Scientist: A tryptophan sits amid the helices of this site on a DUF1844 domain-containing protein from Sphingomonadales.

The target sequence is: MANRSDEAATVTDDDAAFAEGAITLWANLLTLIGTHLRETGTPRQEVLDMLTMLHETNEETIRSPRARAVASRHLMSVYRALGEA

The starting minibinder is: SRERLARVEAAVAARDPDAETMAVDLAIPMMRRSLELQKQIQEAEESGASPGEIRRLKSQLKEVYAILADLKDLIIEAKRQRAEREAAEEEHH

Predicted structure:
């Protein structure tokens, strides 16, 4: 979880820590959910649409360019895991 | 949502073959809730909402993430249980 003591003084570090923790959890969940949905016959496009929603929300809500880059790397990894199978 | 989480936990503990689906069916709306909360927090900050309202929304987001973290572990275990069942079935063929 992100460290939140006195973070009002350094918004960029707060954003990076929060985004990294949240995106890691999201990446794990999307991979686990995606493989489940694919194995039960849910069309792959629905999984990709969820990834797109997450990407769009991150672009709108994460202000730090560094934190956005971390989020994009995790999402690309999920795309590869789900799209290549 | 904590009540639904407890039902998923029970299904995993019982090795219910539906446990994985139950966990995924809860995780999807919780993930959507987290995205809605992220946008609400941004909108509240941009509109100058009170610090108390922003703190309330962030507390709700923290709770959603706590449930999602538990669900991640439950999905992992439920997948392990399914793999075990599938291996046992293959041995009979």
């Amino acid at each position: 979880m992100a460290n939140r003591s006195d973070e009002a003084a350094t918004v960029t570090d707060d954003d990076a820590a929060f985004a990294e923790g949240a995106i890691t959890l999201w990446a794990n969940l999307l991979t686990l959910i995606g493989t489940h949905l694919r194995e039960t016959g849910t069309p792959r496009q629905e999984v990709l649409d969820m990834l797109t929603m997450l990407h769009e929300t991150n672009e709108e809500t994460i202000r730090s360019p560094r934190a956005r880059a971390v989020a994009s790397r995790h999402l690309m990894s999920v795309y590869r895991a789900l799209g290549e199978a | 949502s904590r009540e639904r989480l407890a039902r998923v936990e029970a299904a995993v503990a019982a090795r219910d073959p539906d446990a994985e689906t139950m966990a995924v069916d809860l995780a999807i709306p919780m993930m959507r809730r987290s995205l809605e909360l992220q946008k609400q927090i941004q909108e509240a900050e941009e509109s100058g909402a009170s610090p108390g309202e922003i703190r309330r929304l962030k507390s709700q987001l923290k709770e959603v993430y706590a449930i999602l973290a538990d669900l991640k572990d439950l999905i992992i275990e439920a997948k392990r249980q399914r793999a075990e069942r599938e291996a046992a079935e293959e041995e009979h063929h």

Colleague: All the structures and binding effects here are computed, not measured. Each round mutates the baseline, meaning the best binder so far.

Scientist: So with phenylalanine in place of Val24, glycine in place of Met31 and Ala69, and glutamine in place of Lys62, does predicted binding go down?

Colleague: Yes, it drops sharply, and no reliable complex is predicted. Val24 sits against the target's Ile33 and His36, and Met31 against its Trp26, Leu29 and Leu30. The ring may crowd the first patch, while glycine strips packing from the second and tends to loosen helices.

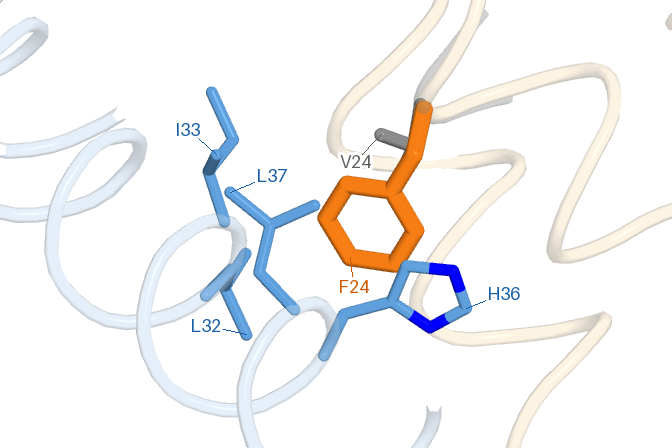
Phenylalanine (orange) in place of Val24 (gray), with target Leu32, Ile33, His36 and Leu37 (blue). These views use one predicted model apiece and draw its polar contacts as dashes; the text goes by what most predictions agree on, which may be fewer bonds.

Scientist: Do lysine in place of Val24, proline in place of Ile28, valine in place of Leu61 and arginine in place of Lys79 favour or disfavour binding?

Colleague: They strongly disfavour predicted binding, leaving the binder's placement uncertain. Val24 and Ile28 both cover the target's Ile33. A charge on that greasy surface and a proline within a helix are plausible causes.

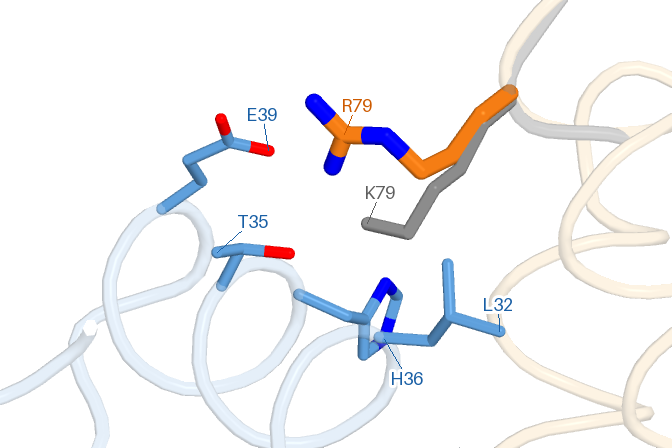
Arginine in place of Lys79, overlaid on the earlier pose, with target Leu32, Thr35, His36 and Glu39.

Scientist: Do glutamine in place of Leu35 and asparagine in place of Gln42 weaken or strengthen the grip?

Colleague: They strengthen the predicted grip, giving a new baseline. Leu35 offers only packing, whereas glutamine stays against the target's Trp26 and Thr57 and hydrogen-bonds to its Asn58 and Leu54 backbone. Asn42 bonds to the target backbone at Thr61 instead of Glu60, and touches its Arg63. Either mutation could be responsible.

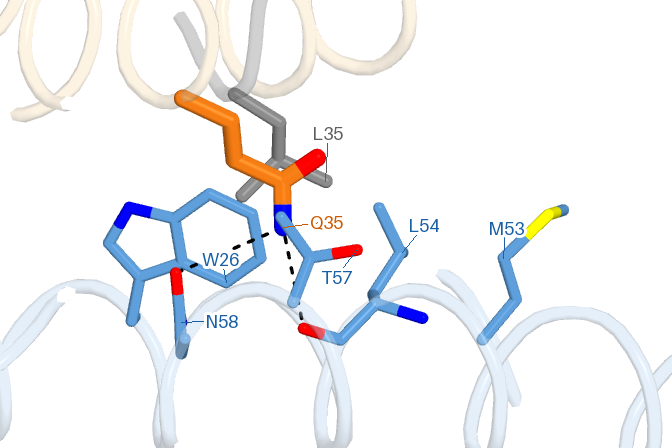
Glutamine in place of Leu35, with target Trp26, Leu54, Thr57 and Asn58.

Scientist: With leucine in place of Val24, isoleucine in place of Met31, tryptophan in place of Arg32 and phenylalanine in place of Ser34, would it lose grip?

Colleague: Yes, its predicted grip would loosen greatly, with no dependable bound arrangement. Arg32 only grazes the target, but Met31 and Ser34 both meet its Trp26. Phenylalanine cannot make serine's hydrogen bond, and added bulk here or at binder position 24 may hold the helices apart.

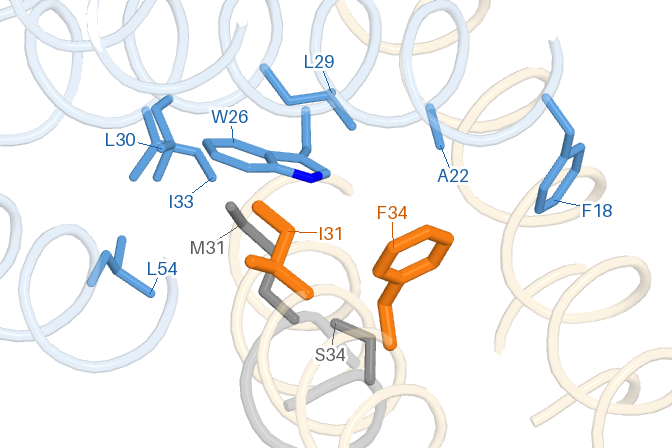
Isoleucine in place of Met31 and phenylalanine in place of Ser34, with target Trp26, Leu29 and Leu30.

Scientist: What do methionine in place of Val24 and lysine in place of Ile75 do to affinity?

Colleague: They greatly reduce predicted affinity, and the complex is too uncertain to read. Ile75 ordinarily rests on the target's Leu32, a poor partner for a charge. Methionine may also be too long for valine's spot against target Ile33 and His36.

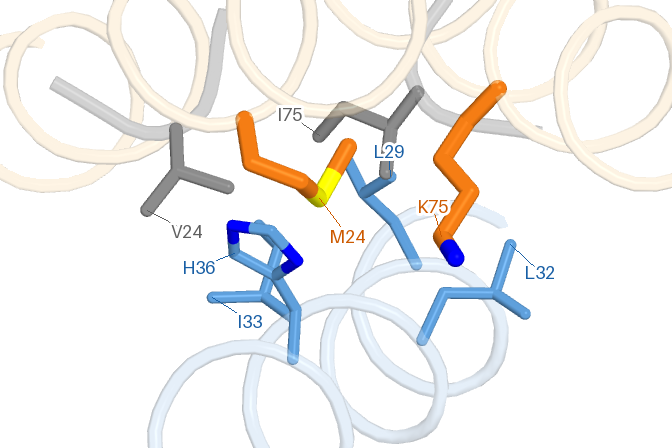
Methionine in place of Val24 and lysine in place of Ile75, with target Leu32, Ile33 and His36.

Scientist: If I introduce histidine in place of Leu26 and leucine in place of Gln35, does binding go down?

Colleague: Yes, predicted binding drops. Binder position 26 has no lasting contact either way, but Leu35 keeps only the target's Trp26 and forfeits glutamine's hydrogen bonds. The binder's Glu45 also loses its salt bridge to target Arg63. This suggests glutamine contributes to the earlier gain.

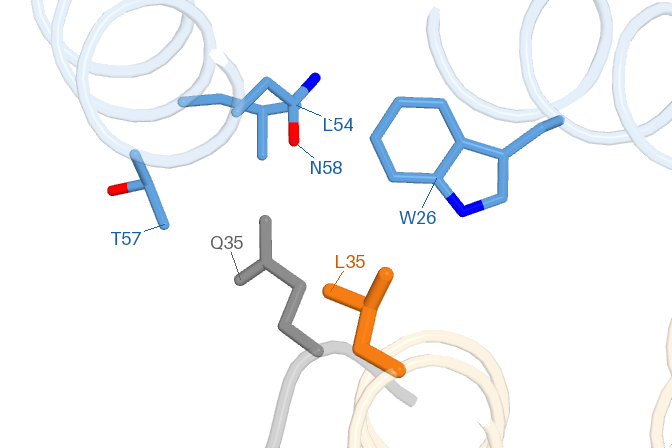
Leucine in place of Gln35, with target Trp26, Leu54, Thr57 and Asn58.

Scientist: Comment on whether glutamate in place of Arg32, serine in place of Glu45, glutamine in place of Ile75 and arginine in place of Lys79 favour or disfavour binding.

Colleague: They disfavour it in the prediction. Glu32 makes no stable contact, and Ser45 gives up the bridge to target Arg63. Arg79 trades the target's Leu32 and Thr35 for a bridge to its Glu39, while Gln75 bonds to that leucine's backbone. The new polar contacts apparently fail to repay the losses.

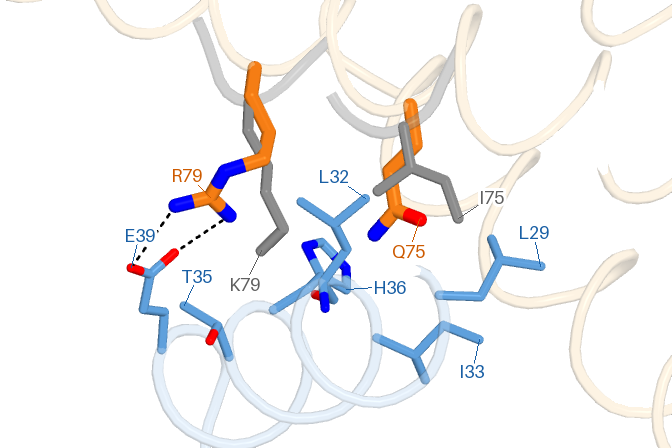
Arginine in place of Lys79 and glutamine in place of Ile75, with target Leu32, Thr35 and Glu39.

Scientist: Do glycine in place of Ala27, alanine in place of Lys58, arginine in place of Tyr65 and methionine in place of Ala69 weaken or strengthen the grip?

Colleague: They weaken the modelled grip severely, and no clear binding mode emerges. Lys58 pairs with the target's Asp15, which alanine cannot do. Tyr65 covers its Phe18, Ala22 and Trp26, where arginine's charge is probably unwelcome. The original alanines only brush the target.

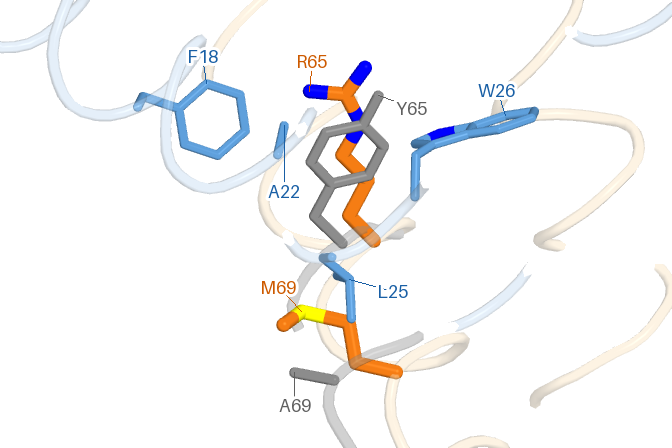
Arginine in place of Tyr65 and methionine in place of Ala69, overlaid on the earlier pose, with target Phe18, Ala22, Leu25 and Trp26.

Scientist: Would a variant with arginine in place of Glu9 and Lys62, aspartate in place of Glu46 and valine in place of Leu61 lose grip?

Colleague: No, its predicted grip would tighten, and it becomes the baseline. Asp46 forms a salt bridge with target Arg63, which glutamate hardly meets. Arg62 adds one to target Asp15 and, like Val61, keeps contact with its Phe18. Arg9 has no steady partner, so better charge pairing is the likely explanation.

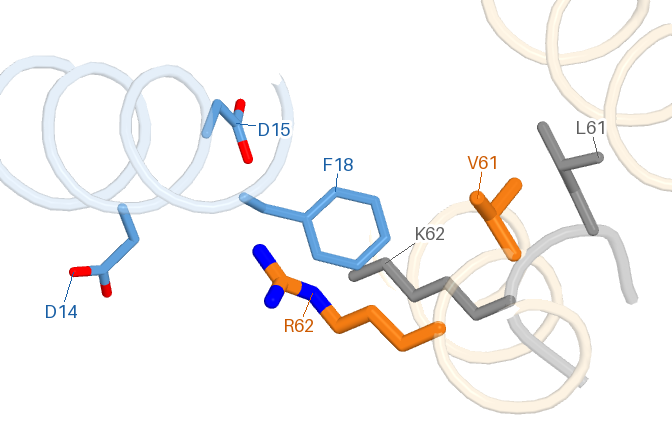
Arginine in place of Lys62 and valine in place of Leu61, with target Asp14, Asp15 and Phe18.

Scientist: What do leucine in place of Glu20 and lysine in place of Arg82 do to affinity?

Colleague: They reduce predicted affinity. Leucine removes a negative charge near the target's Glu39, but its His36 loses hydrogen bonds from the binder's Glu20 and Thr21. Lys82 keeps the bridge to Glu39, while the binder's Lys79 loses its own. Those bonds may matter more than the repulsion.

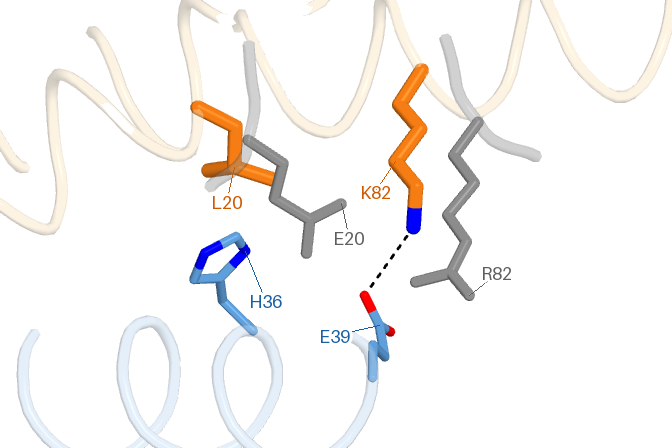
Leucine in place of Glu20 and lysine in place of Arg82, with target His36 and Glu39.

Scientist: So if I introduce leucine in place of Met31 and glutamate in place of Pro51, does binding go down?

Colleague: No, predicted binding holds about steady, and the baseline stays. Leucine keeps the target's Trp26 but leaves its Leu29 and Leu30, perhaps offset by the binder's Ala27 settling against target Ile33. Binder position 51 has no regular contact either way.

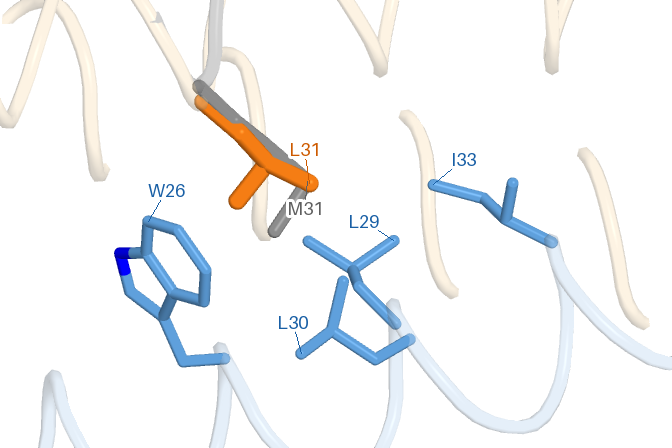
Leucine in place of Met31, with target Trp26, Leu29, Leu30 and Ile33.

Scientist: Do serine in place of Glu20 and tyrosine in place of Val24 favour or disfavour binding?

Colleague: They heavily disfavour computed binding. Tyrosine adds the target's Leu32 to valine's contacts, yet the hydrogen bonds to its His36 vanish, as does the bridge from binder Lys58 to target Asp15. Serine may be too short, or the ring may displace the binder.

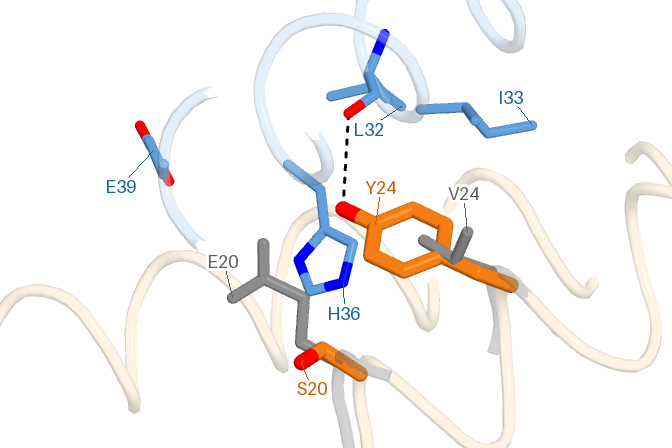
Tyrosine in place of Val24 and serine in place of Glu20, with target Leu32, Ile33 and His36.

Scientist: Is the grip weaker or stronger with glutamate in place of Asn42 and leucine in place of Tyr65?

Colleague: Far weaker, as modelled. Glu42 loses the backbone bond to target Thr61. Leu65 retains the target's Phe18, Ala22 and Leu25, but neither touches nor hydrogen-bonds its Trp26. The binder's Thr21 and Gln35 lose bonds too, suggesting a wider shift that either mutation could cause.

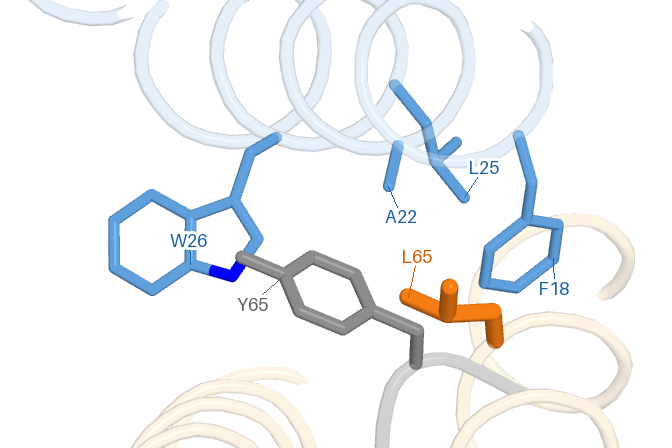
Leucine in place of Tyr65, with target Phe18, Ala22, Leu25 and Trp26.

Scientist: With leucine in place of Met31, glutamate in place of Pro51, valine in place of Tyr65 and alanine in place of Leu68, would it lose grip?

Colleague: No, its predicted grip would tighten, making this the baseline. The first two mutations are about neutral by themselves, which points to the last two. Val65 keeps the target's Phe18 and Ala22, Ala68 meets its Trp26 instead of Leu29, and Leu31 reaches its Leu54. The binder's Ala27 and Ala69 gain packing, although its Gln35 loses its hydrogen bonds. Smaller side chains may let the helices nest closer.

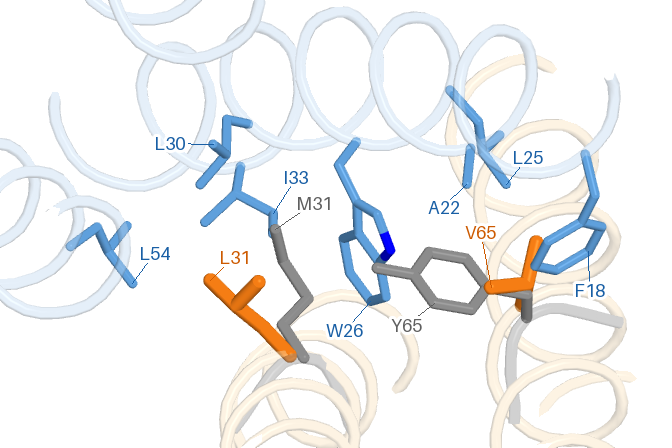
Valine in place of Tyr65 and leucine in place of Met31, with target Phe18, Ala22, Trp26 and Leu54.

Scientist: What happens to affinity with histidine in place of Ser34 and aspartate in place of Glu63?

Colleague: Predicted affinity rises, and both join the baseline. Ser34 by now only touches the target's Trp26, whereas histidine hydrogen-bonds to it, and the binder's Met30 also comes against that ring. Binder position 63 has no consistent contact, so histidine is the likelier contributor.

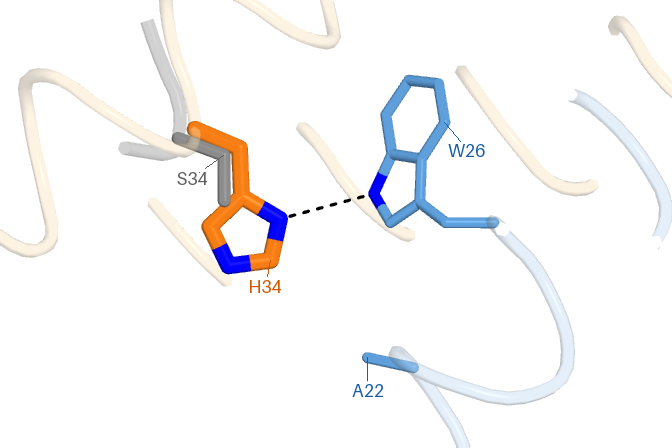
Histidine in place of Ser34, with target Ala22 and Trp26.

Scientist: If I put lysine in place of Arg62 and tyrosine in place of Val65, does binding go down?

Colleague: Yes, it is predicted to drop. Lysine keeps the target's Phe18 but loses the bridge to its Asp15. Tyrosine spreads further than valine, onto target Gly21 and Leu25, so either the lost bridge outweighs that packing or the ring perhaps fits less well now.

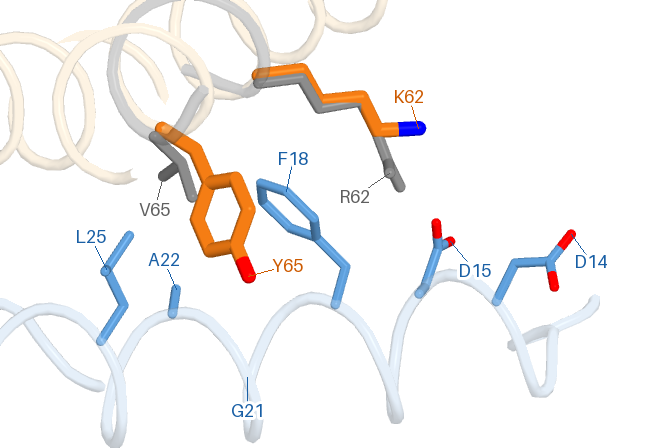
Tyrosine in place of Val65 and lysine in place of Arg62, with target Asp15, Phe18, Gly21 and Leu25.

Scientist: Comment on whether arginine in place of Leu31 and Lys58, asparagine in place of Val65 and lysine in place of Arg82 favour or disfavour binding.

Colleague: They disfavour predicted binding. Arg31 gains a hydrogen bond to target Asn58, and Asn65 to target Trp26, but packing on its Leu54, Phe18 and Ala22 is sacrificed, along with the binder's His34 bond. Arg58 scarcely reaches target Asp15, while Lys82 keeps its bridge. Polar groups seem poor substitutes in this hydrophobic centre.

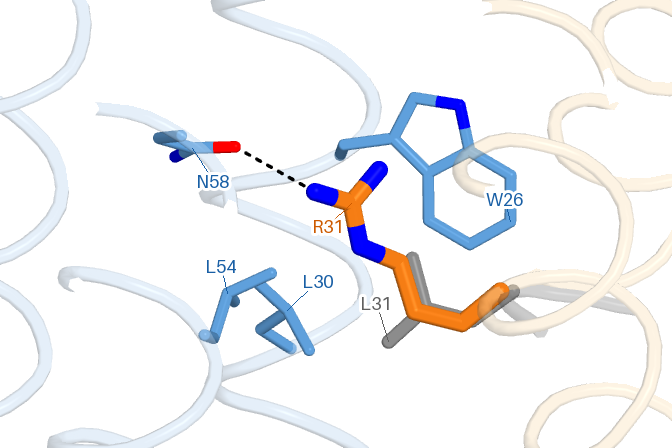
Arginine in place of Leu31, with target Trp26, Leu30, Leu54 and Asn58.

Scientist: Which design comes out best overall?

Colleague: The baseline from round fifteen, which is predicted to bind far better than the start.

Its sequence is: SRERLARVRAAVAARDPDAETMAVDLAIPMLRRHQELQKQINEAEDSGASEGEIRRLKSQVRDVVAIAADLKDLIIEAKRQRAEREAAEEEHH

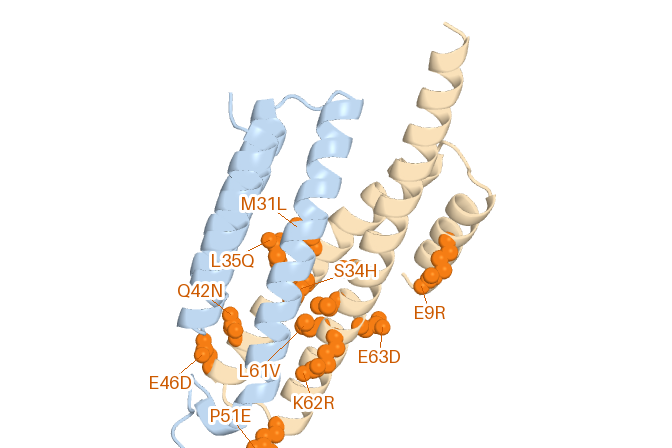
The final complex, with the target pale blue, the binder pale orange and side chains that differ from the start as orange spheres.

Scientist: What does this target want from a binder?

Colleague: The predictions favour surrounding its Trp26 with nonpolar side chains, the binder's Met30, Leu31 and Ala68, plus a hydrogen-bond partner, His34. Compact hydrophobic residues cover the neighbouring surface: binder Val65 on target Phe18 and Ala22, Val24 and Ile28 on target Ile33, and Ile75 and Ile76 on target Leu32.

Around that centre they favour amides at binder positions 35 and 42, hydrogen bonds from Glu20 and Thr21 to target His36, and complementary charges: Asp46 for target Arg63, Lys58 and Arg62 for target Asp15, and Arg82 for target Glu39.

They disfavour glycine or proline within the contacting helices, charges on the hydrophobic patches, and the larger replacements for the binder's Val24. Every round combines mutations, so each preference for a single position remains an inference.